A Minibinder and Its Mutants at the Surface of Acyl Carrier Protein

A serine set between an aspartate and a leucine marked the site on the target, an acyl carrier protein from Dikarya. Beyond it ran a helix that mixed hydrophobic and acidic side chains. All structures and binding outcomes here were predicted by computer, and none came from an assay.

Target sequence: MFRLAVRSARVQMARAPVAAAIVRAPVRFYAVAPITKEEVTSRAFEALKTVAALQESKLTLEANFQKDLGLDSLDTVEALVALEEEFDLEIPDKISDEIKTVGEAVDYIYEEERKL

Starting binder: SPELRAMMERYRERLLGLMEVDVERAAAEYGPAAREVVRREYLPHFERVVRRLARAAGGDEESRRLVEEQIARFRAAQ

Here is the predicted structure of the unmutated complex.
Amino acid sequence: MFRLAVRSARVQMARAPVAAAIVRAPVRFYAVAPITKEEVTSRAFEALKTVAALQESKLTLEANFQKDLGLDSLDTVEALVALEEEFDLEIPDKISDEIKTVGEAVDYIYEEERKL
Amino acid sequence: SPELRAMMERYRERLLGLMEVDVERAAAEYGPAAREVVRREYLPHFERVVRRLARAAGGDEESRRLVEEQIARFRAAQ
């Protein structure tokens, strides 16, 4: 889940002379099929369903977290944190404040995943 | 706010649990020195999330005090 910390340990240990060559090559170093927006959307919906306030909600890309899904500000932050955990990334506070719909969150995540 | 406190406490417990799993996984793969590397990465992440929760709750002095309490508890527990 928060694999950024494990990734950091892997990079630091790989710089050690003993360990550098024996660790499995990173996945991104091999030819890997690009993540699709459909895959990001599917994983985002599954992650959002773990949020108690959203368990009974019908999730669509057009749904506004507060206006359509009925989340308050606190629940909205919780939902965005669930997405950060699923995709192992941090959404900058400025971007998080601007995200109003599920689709806007998915768009940001998709663009970030493409850079990786 | 009792709701804000409960949410921060649930998140702290969840994140500490994930940290312990990652710490032991890293140690198994990269040796015991990897534990500290992994632990060090978790506090800033926890701090960012609880500060965001406090702002979403209104950002008053009580919320700010709660943030500092939770950061201290996270630091003591890791």

This 78-residue minibinder met the target through its first two helices. It served as the current lead until a mutant ranked above it, and each mutant was made from the lead of its time.

With A56H in place, the binder was predicted to fall far below the current lead. Ala56, in the second helix, had nestled against target Ser73 and Leu74. Histidine left both to hydrogen-bond with target Asp97, suggesting that the original space suited a small side chain.

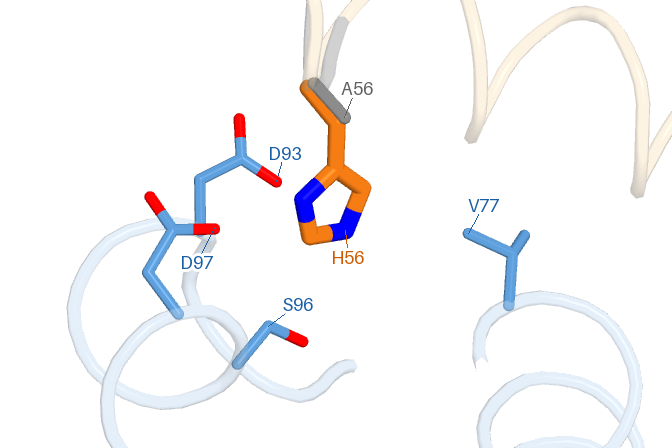
A56H near target Asp93 and Asp97, the old binder laid onto the new pose, with the old side chain gray, the new orange and target residues blue. Dashes in these pictures mark polar contacts in a single prediction; the discussion ignores those that don't recur across predictions.

R52K was expected to leave the binder sticking about as tightly as before, and was not kept. The second-helix arginine had touched target Val77 and paired with Asp93 and Asp97. Lysine retained the first two partners and bridged to target Glu84, while binder Arg55 took over Asp97. Either cation apparently served.

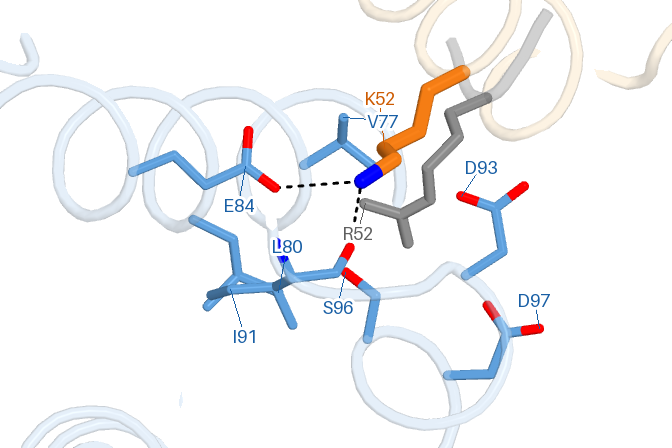
R52K among target Val77, Glu84, Asp93 and Asp97.

Once A26S+V38E was in the sequence, computed affinity was lower. Ala26, in the first helix, had only grazed target Ala9, while Val38, in the second, had rested on target Ala5. Neither replacement held a contact, and the binder shifted. A charge facing a nonpolar surface was a plausible cause, though the changes were not separated.

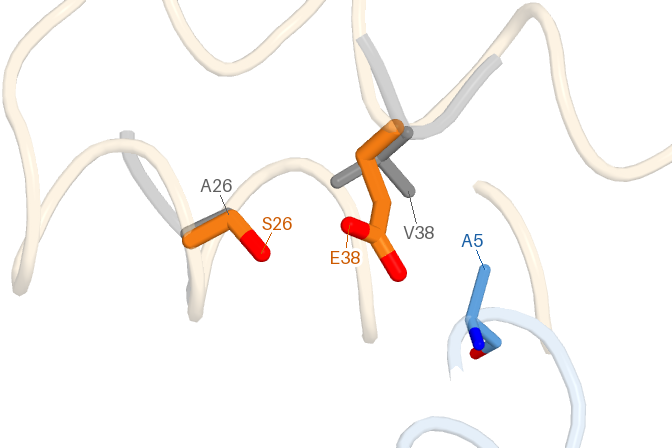
A26S+V38E with target Ala5, the old binder laid onto the new pose.

Owing to E41A+Y42D, the modelled complex weakened. Both second-helix residues had lain against target Ala5, and Glu41 also against Ser8. The shorter replacements reached neither, and in a shifted pose binder Val37 left target Ala9 and Gln12. New salt bridges elsewhere seemed insufficient to repay the lost packing.

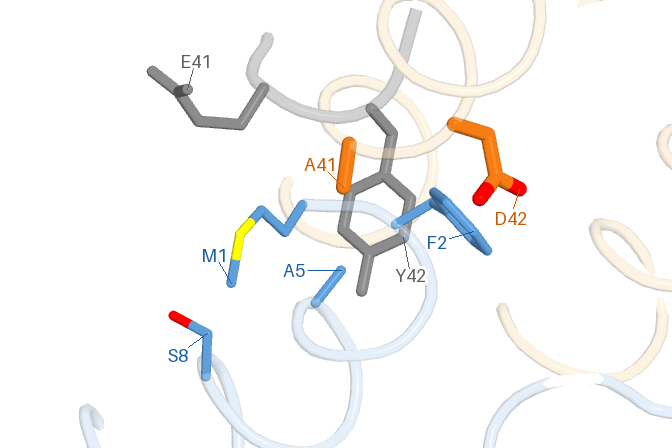
E41A+Y42D near target Ala5 and Ser8.

H45V+R52E greatly reduced predicted affinity. In the second helix, His45 had hydrogen-bonded to target Glu90, and Arg52 had paired with target Asp93 and Asp97. The mutant could not be placed reliably, but a glutamate facing those aspartates would probably have been repelled.

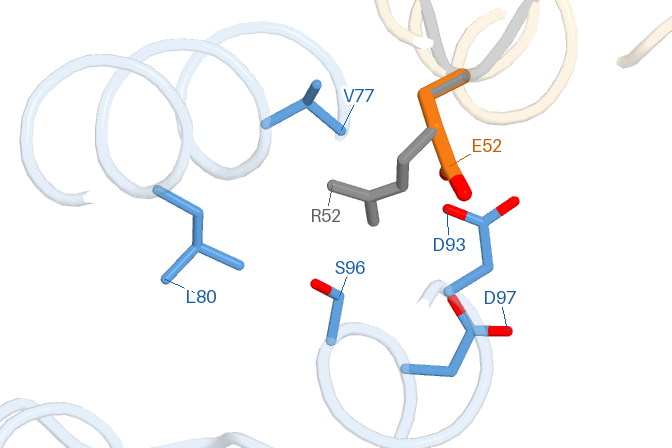
R52E near target Asp93 and Asp97, the mutant laid onto the earlier pose.

For R52M, the computed result was a large loss of binding relative to the current lead. No dependable arrangement of the complex emerged. Methionine offered a long nonpolar chain but could not replace arginine's salt bridges. Since lysine had been tolerated, positive charge appeared to be the requirement here.

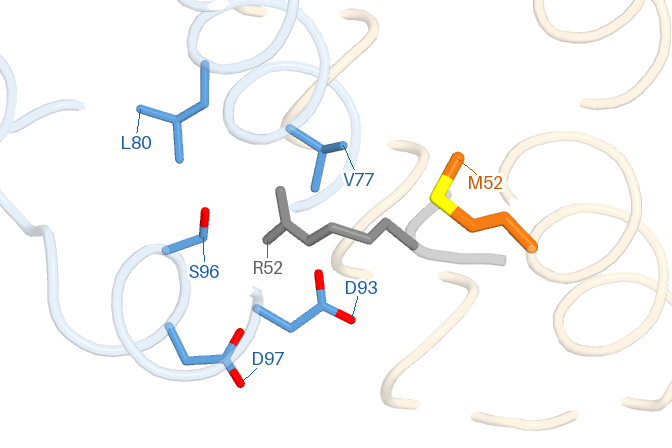
R52M near target Val77, Asp93 and Asp97, the mutant laid onto the earlier pose.

With R25Y+H45V in place, the binder was predicted to underperform the current lead. Position 25, in the first helix, made no lasting contact before or after. Val45 leaned on target Glu85 but lacked histidine's hydrogen bond to Glu90, and binder Leu53 lost target Val77. Removing a polar group from acidic surroundings was the likelier cost.

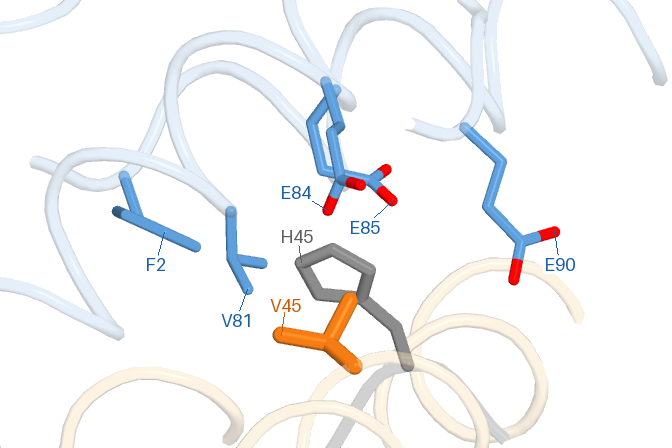
H45V near target Glu84, Glu85 and Glu90.

Put simply, L4H+R25Y was expected to make the binder stick less tightly. Leu4, early in the first helix, had met target Leu74, a hydrophobic contact that the more polar histidine did not maintain. Tyr25 reached target Val6 this time, apparently without making up the difference.

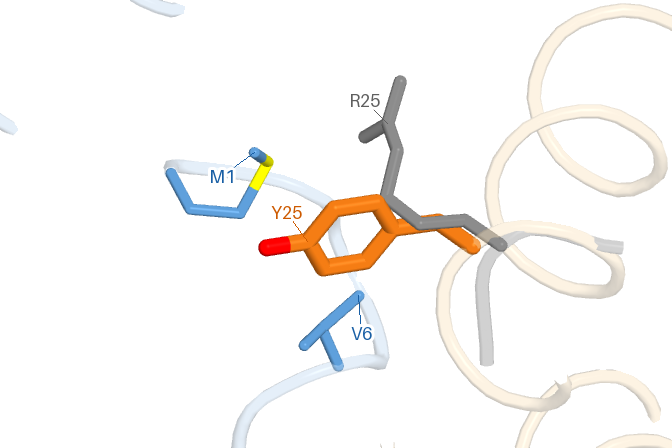
R25Y near target Met1 and Val6, the old binder laid onto the new pose.

Once Y42L+R48I was in the sequence, predicted affinity was far lower. Tyr42 had touched target Ala5, while Arg48, farther along the second helix, had bridged target Glu84 and Glu90. The mutant's placement was uncertain. Isoleucine could form neither salt bridge, which probably mattered, although the two changes were only assessed together.

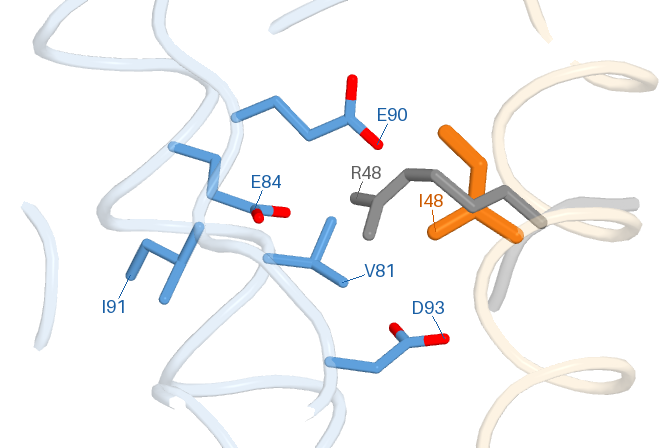
R48I near target Glu84 and Glu90.

Owing to L4I+R55T, the complex was computed to weaken. Isoleucine, though hydrophobic, lost target Leu74 as histidine had, hinting that leucine's shape counted. In the second helix, threonine gave up the salt bridge from Arg55 to target Asp93. Binder Glu3 also came near the like-charged target Asp75, so several causes were possible.

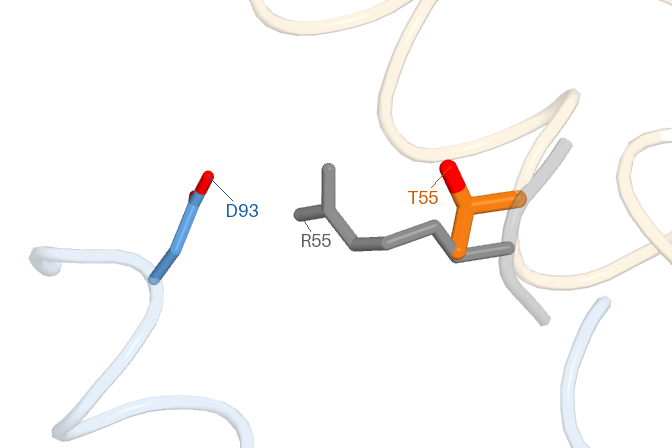
R55T with target Asp93.

Y30R+V49D sharply weakened modelled affinity. Tyr30, in the first helix, had lain against target Arg10, and Val49, in the second, against target Val81. No trustworthy pose was found. Either change could have done harm, one by confronting a like charge and the other by forcing a carboxylate into a nonpolar contact.

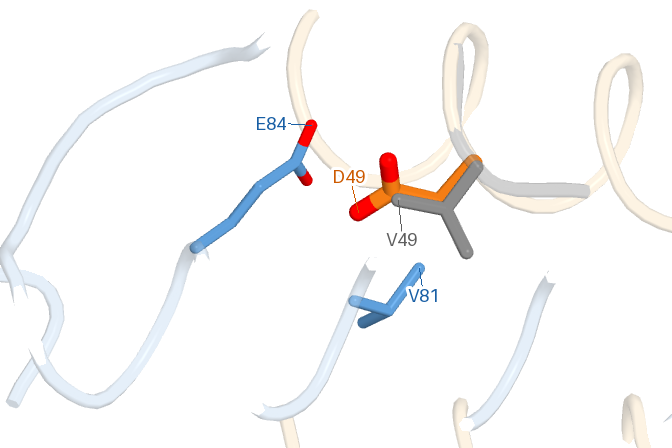
V49D near target Val81 and Glu84, the mutant laid onto the earlier pose.

For H45F, the predicted result was a loss of binding relative to the current lead. Phenylalanine spread across target Glu78, Val81, Ala82 and Glu85, but the hydrogen bond to Glu90 vanished and the binder moved. As with valine, nonpolar packing seemed a poor substitute for hydrogen bonding among these acids.

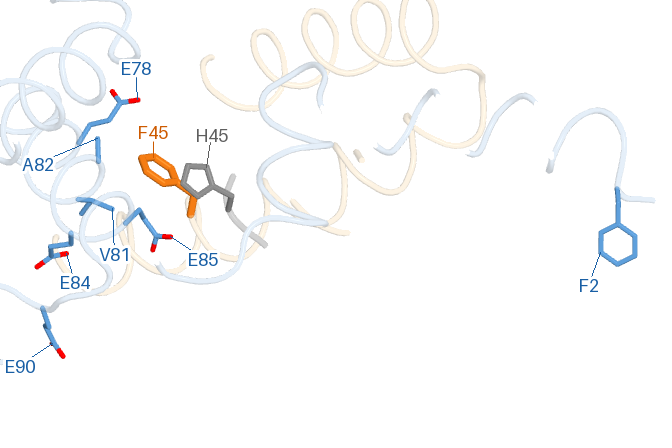
H45F among target Glu78, Val81, Glu85 and Glu90.

With D22L+Y42F in place, the binder was predicted to outperform the current lead, and both changes were carried forward. Asp22, in the first helix, had only brushed target Phe2, whereas leucine settled against Phe2 and Val6. Phe42 touched target Ala5 more lightly than tyrosine had. Binder Tyr11 and Arg55 gained polar contacts with target Glu85 and Asp97, respectively. Added hydrophobic packing may have helped, but neither change was isolated.

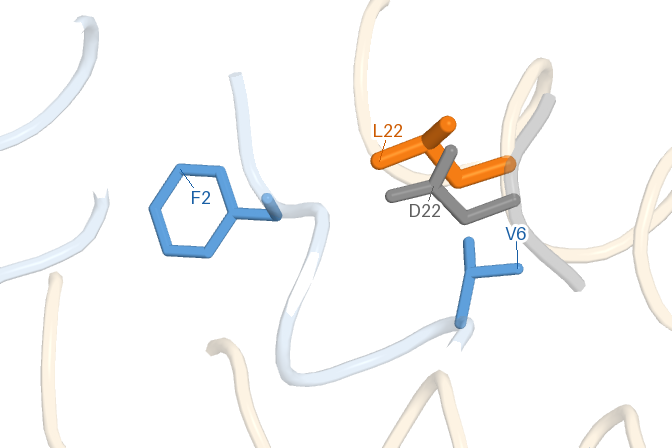
D22L beside target Phe2 and Val6.

L18K was expected to make the binder stick more tightly, and this mutant became the current lead. Leu18, in the first helix, had rested on target Met1 and Phe2. Lysine instead donated a hydrogen bond to the backbone of target Glu85. Binder Met7 and Arg10 engaged target Glu78, although the polar contacts just gained by Tyr11 and Arg55 lapsed. A cation plausibly suited the end of this acidic helix.

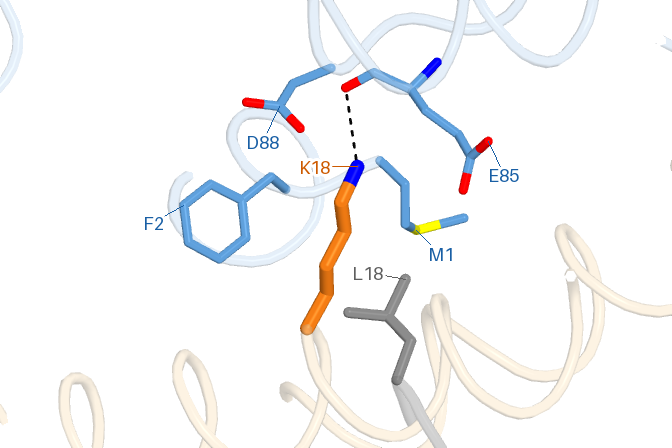
L18K near target Met1, Phe2, Glu85 and Asp88.

Once Y30D was in the sequence, computed affinity was essentially unchanged, and the tyrosine stayed. In the current lead its ring had lain against target Met13 and Val23. Aspartate exchanged that packing for a salt bridge to target Arg10, joined by binder Glu29, in what looked like an even trade.

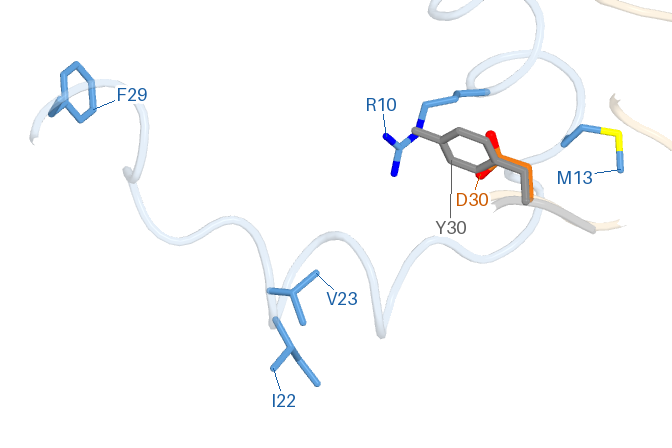
Y30D near target Arg10, Met13 and Val23.

Owing to Y11Q+L22D, the modelled complex strengthened, and the mutant became the current lead. Tyr11, in the first helix, had covered target Val81 and Glu85, whereas glutamine hydrogen-bonded to Glu78. The restored Asp22 gave up leucine's contacts with target Phe2, Ala5 and Val6. As the binder shifted, its His45 moved from target Glu90 to Glu85, its Arg55 regained target Asp97, and its Lys18 lost the backbone bond. Leu22 thus appeared dispensable, though neither change could be credited alone.

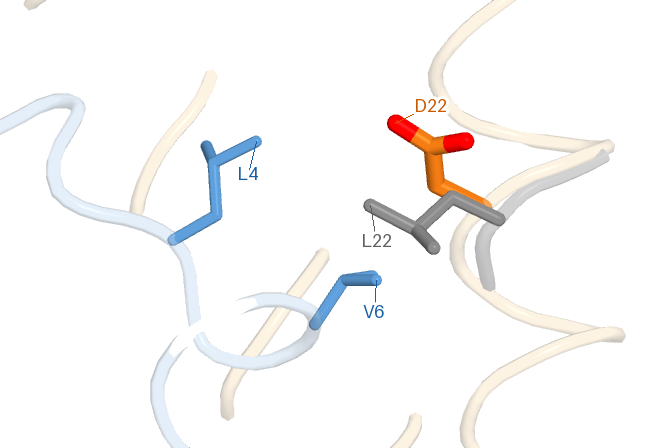
L22D near target Leu4 and Val6, the old binder laid onto the new pose.

P2D+Y30G left predicted affinity about as it was, and neither change was kept. Position 2, at the start of the first helix, had no stable target partner in either form. Tyr30 had contacted target Ala9, Arg10 and Met13, hydrogen-bonding to the backbone of the first two, and glycine lost all of this. The contacts did not explain the tolerance.

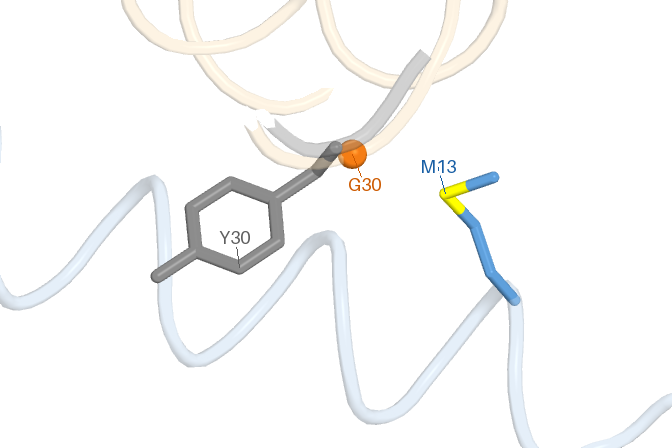
Y30G with target Met13, the old binder laid onto the new pose.

The best design overall was the Y11Q+L22D mutant, which differed from the start by Y11Q+L18K+Y42F and was predicted to bind far better than it.

Final binder: SPELRAMMERQRERLLGKMEVDVERAAAEYGPAAREVVRREFLPHFERVVRRLARAAGGDEESRRLVEEQIARFRAAQ

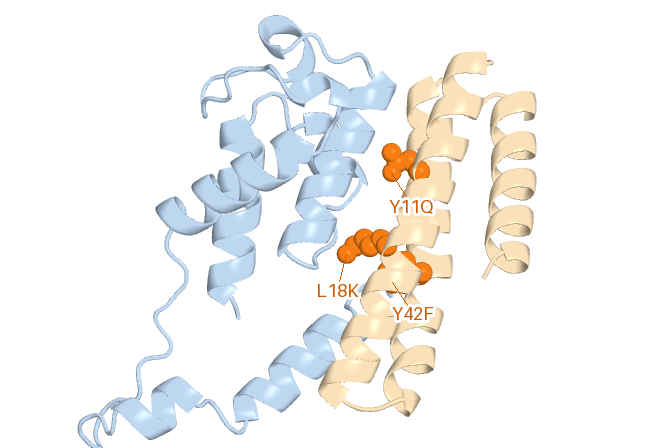
The final complex, target pale blue and binder pale orange, with side chains that differ from the start as orange spheres.

The predictions favored a binder that surrounded a narrow hydrophobic strip with positive charge. Binder position 52 gave the clearest case, accepting arginine or lysine opposite target Asp93, with Arg48 and Arg55 apparently supporting it against neighboring acids. Binder Leu4, Met7, Val49 and Leu53 covered the strip formed by target Leu74, Val77 and Val81, and a small Ala56 fitted beside target Ser73. Near target Glu78 and Glu85, the preferred binder carried hydrogen-bond donors in Gln11, Lys18 and His45, while its position 30 tolerated very different residues. The predictions argued against a neutral or acidic residue at binder position 52, bulk at 56 and nonpolar side chains at 45. Less certainly, since the evidence came from paired changes, they also disfavored replacing Leu4 or placing carboxylates at 38, 42 and 49.